# Binder variants against ferric uptake regulation protein

Target, bacterial ferric uptake regulation protein: MNDSTIQNFKEILRKEGLRYTKQRQAVWDEIQNSQEHRDAEDIYMSIRNNGVNVSRATVYRTIDVLVKNRMVRKMDVGDGRNRYEPRLDDAHHDHMICIETGKIIEFYNEELEDLQEKIAEENGYMLVRHIHQLFVKPLKK

Starting minibinder: SEEEKEELQKALVKFMEELMILVGQYGLSYDLLYEFEIMYEKLDESDLSFEEKMKQLKKDADYILKKIKEAIERKKKEEEANQ

Folding the sequences together gives this model.
Amino acid sequence: MNDSTIQNFKEILRKEGLRYTKQRQAVWDEIQNSQEHRDAEDIYMSIRNNGVNVSRATVYRTIDVLVKNRMVRKMDVGDGRNRYEPRLDDAHHDHMICIETGKIIEFYNEELEDLQEKIAEENGYMLVRHIHQLFVKPLKK
Amino acid sequence: SEEEKEELQKALVKFMEELMILVGQYGLSYDLLYEFEIMYEKLDESDLSFEEKMKQLKKDADYILKKIKEAIERKKKEEEANQ
């Protein structure tokens, strides 16, 4: 887990009025490290099997918070069991590219994320994914 | 101590799992369990002794259980009135 992802998770917990705990970190870690799309019970069982003493309520609430704040994608695969995966592609593919130097700067802005979802909904569509590439040049001092 | 914090966490998980059974049986939302989790976090951060924290945790669990039972009764009455 990189430092920017950890800081974003802590900020989301604070925004939702939740304390940062090892139990909640374990939920986020499990979702990020899984190569499979697991349901909430599988996530709970895996965390317990790794020796973290957590309740189902804590796991479910943490997943709900992560989905609400667009760090995790909830997928209905038709069997009545929602699956969860990280939304890293949507959250970490926004870049500025300097046309003079080729420097690439990663960025994330919550208001931009909300706006593009709103635009899709207003036109009768659900936004599935996005990639932003902003072509920029240095500001003149 | 860290051993005492782990014991308090174990007690919380036990109460939560027992309450979850009732919540699931009657199709209630998890809101009361989330309220209990917040109560626990404030208790854990308090200056109370471990013995006092354990006693208060049991009282909080009983309080939440009472609220769950009241919610079950309200749901039953609403369903009967709509039949």
């Amino acid at each position: 887990m990189n430092d920017s992802t950890i800081q974003n998770f802590k900020e989301i917990l604070r925004k939702e009025g939740l304390r940062y705990t090892k139990q909640r970190q374990a939920v986020w870690d499990e979702i990020q490290n899984s190569q499979e799309h697991r349901d909430a019970e599988d996530i709970y069982m895996s965390i317990r099997n790794n020796g973290v003493n957590v309740s189902r309520a804590t796991v479910y609430r943490t997943i709900d918070v992560l989905v609400k704040n667009r760090m995790v994608r909830k997928m209905d695969v038709g069997d009545g069991r929602n699956r969860y995966e990280p939304r890293l592609d949507d959250a970490h593919h926004d870049h500025m590219i300097c046309i003079e130097t080729g420097k690439i700067i990663e960025f994330y802005n919550e208001e931009l994320e909300d706006l593009q979802e709103k635009i899709a909904e207003e036109n009768g569509y659900m936004l599935v994914r996005h990639i932003h590439q902003l072509f920029v040049k240095p500001l003149k001092k | 101590s860290e051993e005492e914090k782990e014991e308090l966490q174990k007690a919380l998980v036990k109460f939560m799992e027992e309450l979850m059974i009732l919540v699931g049986q009657y199709g209630l939302s998890y809101d009361l369990l989330y309220e209990f989790e917040i109560m626990y976090e404030k208790l854990d951060e308090s200056d109370l002794s471990f013995e006092e924290k354990m006693k208060q945790l049991k009282k909080d669990a009983d309080y939440i259980l009472k609220k769950i039972k009241e919610a079950i009764e309200r749901k039953k009455k609403e369903e009967e009135a709509n039949q």

Every structure and every shift in binding described here is a computational prediction, unconfirmed by measurement.

## The target's N53–S55 loop and surface arginines

The first candidate, M16D/E45D, is predicted to bind better than the start and becomes the incumbent, the design on which further changes are made. In binder helix 1, M16 rests against target S55 and A57, whereas D16 keeps S55 and hydrogen-bonds to the backbone of target R56. A target helix begins there, and exposed backbone NH groups often suit a short carboxylate. In helix 2, D45 retains E45's salt bridge to target R19.

Elsewhere, binder E17 switches from target R56 to R48, binder Y34 gains a hydrogen bond to target D64, and binder M20 loses target A57. This comparison cannot credit either change alone.

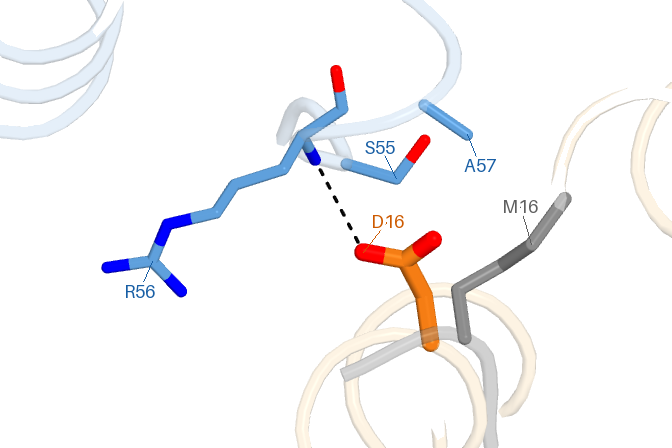
M16D beside target S55, R56 and A57, with the old side chain gray, the new one orange and target residues blue. Only one of the repeated predictions is pictured each time, with dashes for its possible hydrogen bonds; the text counts only contacts that most of the models share.

Q9K is predicted to bind far worse than the incumbent. Q9, in helix 1, touches target Q23 and hydrogen-bonds to the N53 backbone. The candidate cannot be placed reliably on the target, so we can only infer that a charged lysine substitutes poorly for the neutral amide.

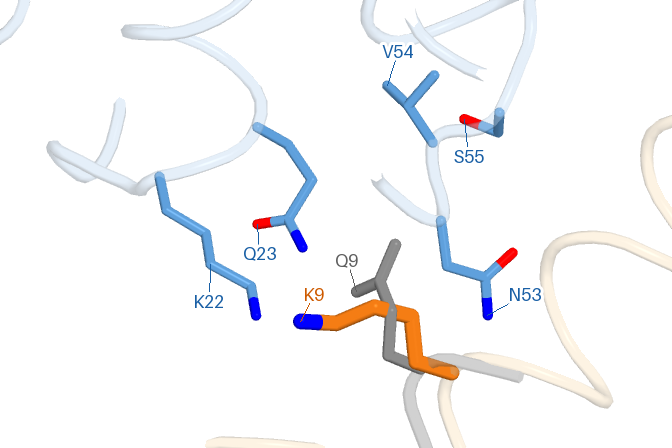
Q9K with target K22, Q23 and N53–S55.

For V13S/D44E, the prediction is much worse binding. Binder V13 lies along target N53, V54 and S55, while binder D44 pairs with target R19. No dependable complex emerges. Serine may offer the loop too little nonpolar surface, though the longer acid could also contribute.

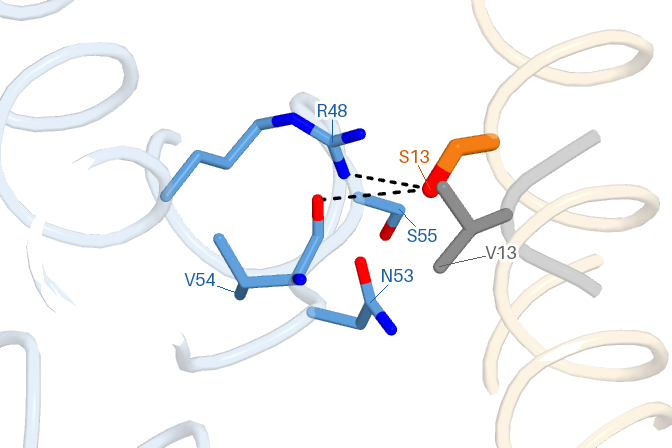
V13S with target R48 and N53–S55.

E17L/E37Y is predicted to be severely damaging. In the incumbent, E17 forms a salt bridge with target R48, and E37 in helix 2 bridges target R24 and R61 while hydrogen-bonding to T58. The candidate's placement is uncertain, but neither replacement can offer those arginines a negative charge.

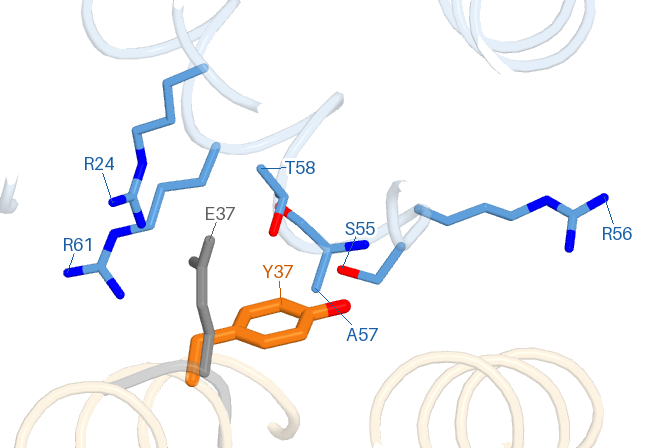
E37Y laid onto the earlier design's pose, with target R24, S55–T58 and R61.

V13I/E17I is predicted to bind far worse. It enlarges the side chain against the target's N53–S55 loop and removes the acid facing target R48. Without a trustworthy structure, crowding and lost charge pairing both remain possible causes.

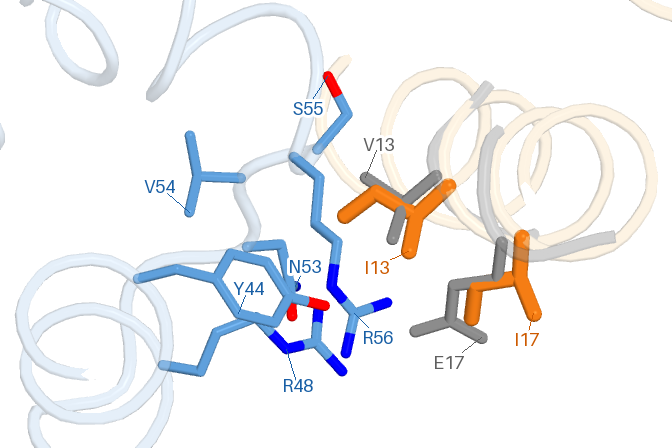
V13I/E17I with target Y44, R48 and N53–R56.

With D16L, predicted binding is worse. Leucine sits against target S55 and A57, as methionine did, and binder E17 returns from target R48 to R56. Neither nonpolar side chain can make D16's hydrogen bond to the target backbone, which suggests that this bond is worth more here than extra packing.

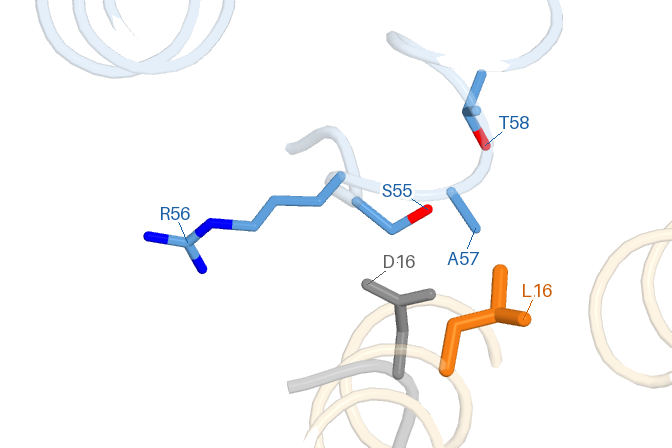
D16L with target S55–T58.

## The target's R56–D64 helix and flanking loops

L33F is predicted to be highly damaging. L33, in binder helix 2, only grazes target A57, and the candidate has no reliable bound arrangement. The ring may not fit, but so slight a contact does not explain the result.

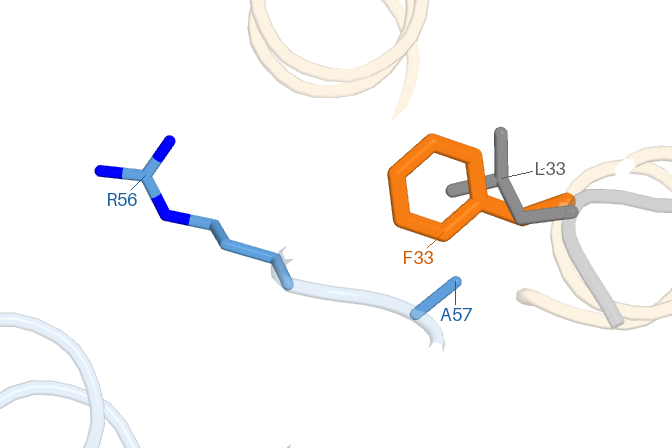
L33F with target R56 and A57.

Y30W/D44L, both in helix 2, is predicted to bind worse. Y30 contacts target Y60, and W30 extends that contact to R56 and A57. L44, however, gives up D44's salt bridge and packing with target R19 and finds no lasting partner. That loss may outweigh the broader aromatic contact, although neither change is tested alone.

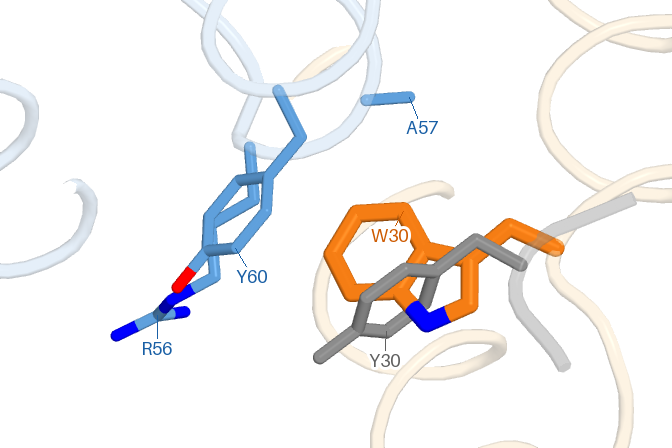
Y30W with target R56, A57 and Y60.

D45H is predicted to be damaging. Histidine touches and hydrogen-bonds to target R19, but the salt bridge is gone. Binder D44 also stops packing against that arginine, and binder Y34 loses its backbone hydrogen bond to target R61. Both acids tried at position 45 pair with R19, so charge is plausibly what histidine lacks.

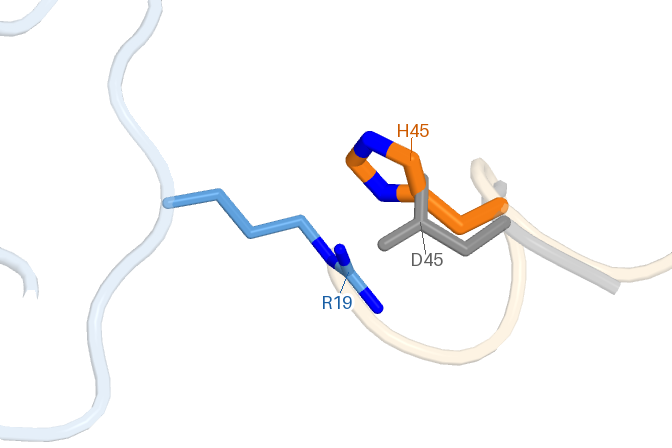
D45H with target R19.

Far worse binding is predicted for D16Y/Y30L. One change puts a bulky ring where D16 meets the target R56 backbone, and the other removes the ring lying against target Y60. Either could be costly, and the modelled complex is too uncertain to separate them.

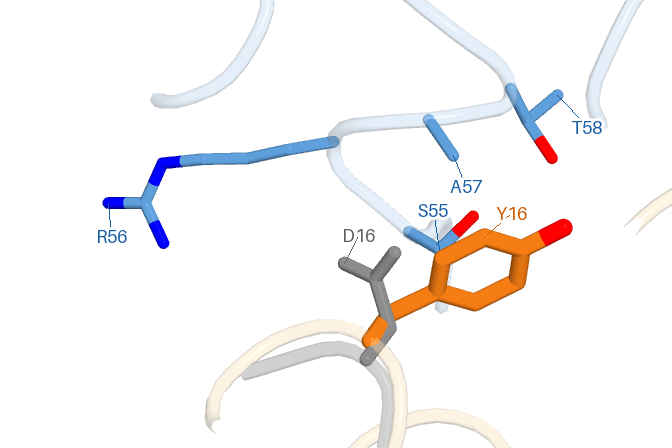
D16Y laid onto the earlier design's pose, with target S55–T58.

L12Y is predicted to bind far better, and joins M16D/E45D in the incumbent. L12, in helix 1, has no consistent contact with the target. Tyrosine both leans on target S55 and hydrogen-bonds to it, though binder Q9 loses contact with target Q23. The likely advantage is a ring that spans the gap and carries a hydroxyl suited to a polar loop.

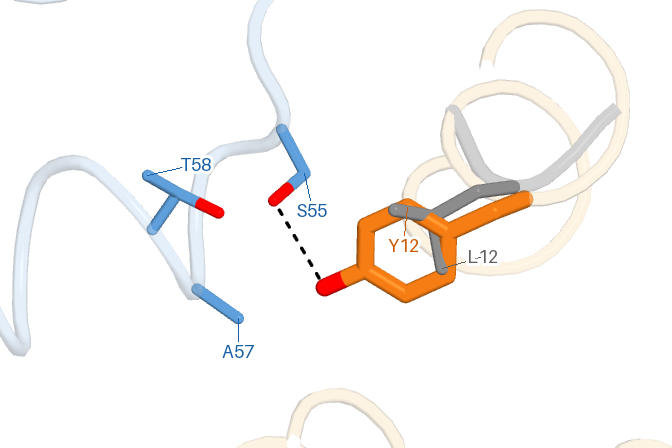
L12Y with target S55, A57 and T58.

I38D is predicted to be advantageous and is carried forward. In helix 2, I38 merely rests against target R61, whereas D38 forms a salt bridge with it. Binder M20 also regains target A57. This arginine appears to favor another acidic partner, alongside binder E37, over a hydrocarbon.

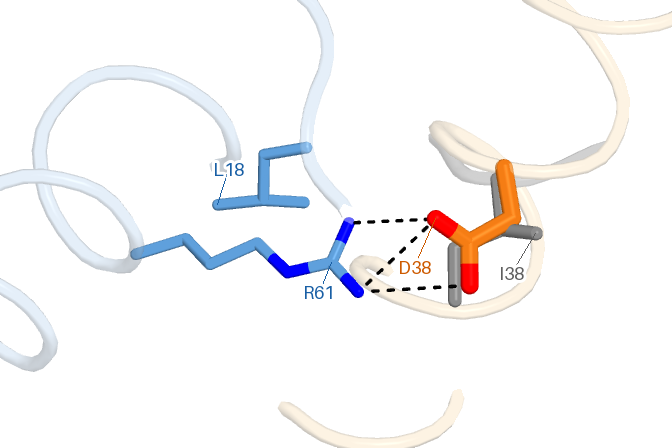
I38D with target L18 and R61.

## The target surface around S55, T58 and Y60

D16V/Y34L is predicted to bind much worse than the updated incumbent. D16 now hydrogen-bonds to the backbone of target R56 and A57, which valine's side chain cannot do. Binder Y34 lies across target A57, Y60 and R61 and hydrogen-bonds to D64, and leucine has neither its ring nor its hydroxyl. The candidate finds no convincing placement, and each change's share is unknown.

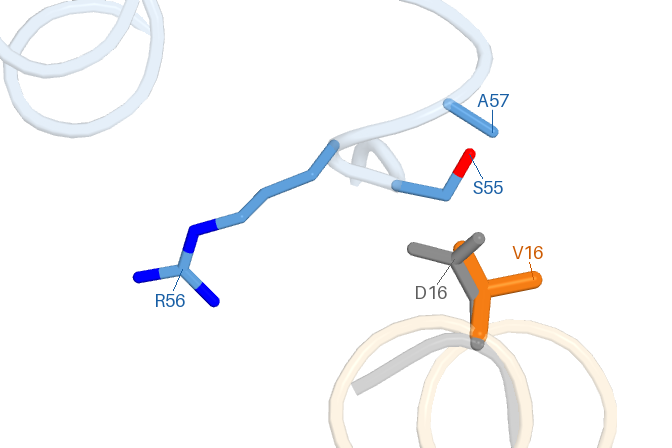
D16V laid onto the earlier design's pose, with target S55, R56 and A57.

M20F is predicted to be tolerated, with about the same binding, so the incumbent keeps methionine. From helix 1, both side chains reach target R56 and Y60, though phenylalanine misses A57. The patch seems to accept either large nonpolar group.

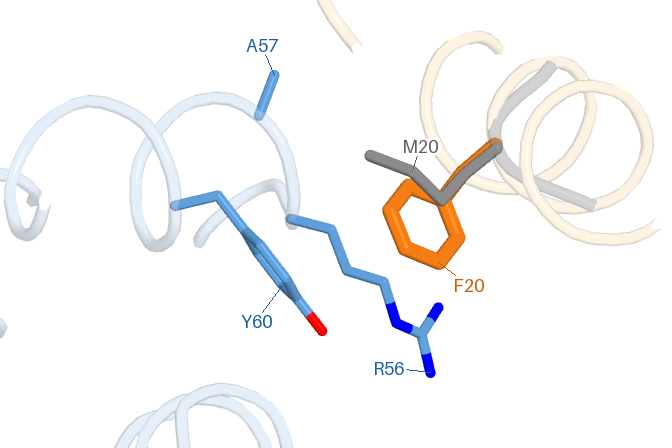
M20F with target R56, A57 and Y60.

K10R leaves predicted binding essentially unchanged and is not adopted. Either residue at this helix 1 position only brushes target N53, so a swap that preserves charge probably has little to disturb.

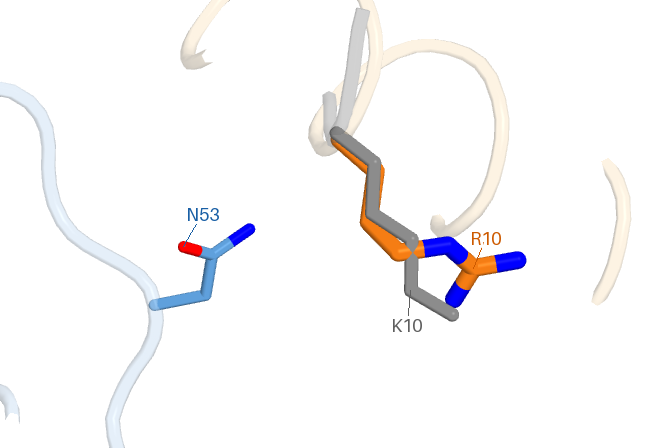
K10R with target N53.

Y12S is predicted to bind worse. Serine loses tyrosine's packing and hydrogen bond with target S55, and binder M20 slips off target A57. Taken with the leucine comparison, this suggests that neither a hydroxyl nor nonpolar bulk suffices without tyrosine's reach.

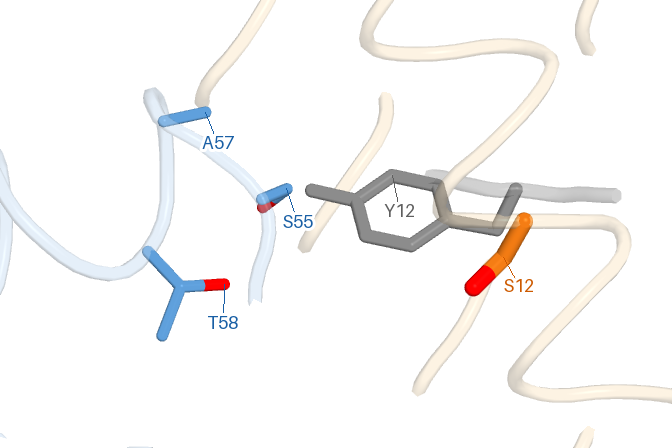
Y12S with target S55, A57 and T58.

E37Y by itself is predicted to be severely damaging. It removes the carboxylate linking target R24, R61 and T58, and no credible complex results. Lost charge, added bulk or both may be responsible. In this background, the change needs no help from E17L to cause a large loss, so the cost of E17L itself remains unknown.

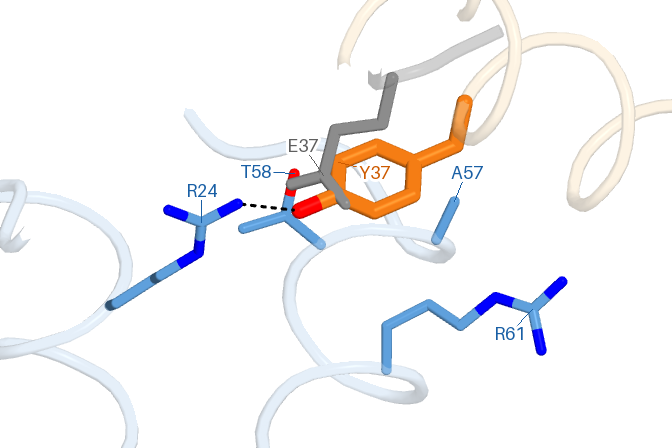
E37Y with target R24, A57, T58 and R61.

## The whole interface

The best design in the series carries L12Y/M16D/I38D/E45D. It is predicted to bind far better than the start, and its interface is modelled with confidence.

Final sequence: SEEEKEELQKAYVKFDEELMILVGQYGLSYDLLYEFEDMYEKLDDSDLSFEEKMKQLKKDADYILKKIKEAIERKKKEEEANQ

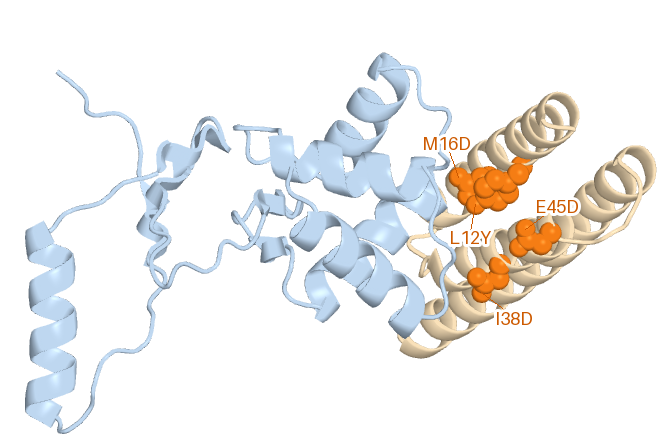
The final complex, with the target pale blue, the binder pale orange and side chains that differ from the start as orange spheres.

On binder helix 1, the predictions favor a close fit to the target's N53–S55 loop and the start of the following helix. That means glutamine at 9, a far-reaching tyrosine at 12 and a short hydrogen-bond acceptor, aspartate, at 16. V13 and E17 look worth keeping, though they are changed only in pairs. Position 20 accepts methionine or phenylalanine, and position 10 lysine or arginine.

On helix 2, they favor acids facing the target's arginines: E37 between R24 and R61, D38 beside R61, and D44 and D45 at R19. The evidence for D44 comes from paired changes, and binder E41, which bridges target R19 and R24, is never varied. Binder Y30 and Y34 supply aromatic packing around target Y60, though neither is tested alone.

The predictions argue against lysine at binder position 9, serine or leucine at 12, a nonpolar residue at 16, phenylalanine at 33, and giving up the acid at 37 or 45.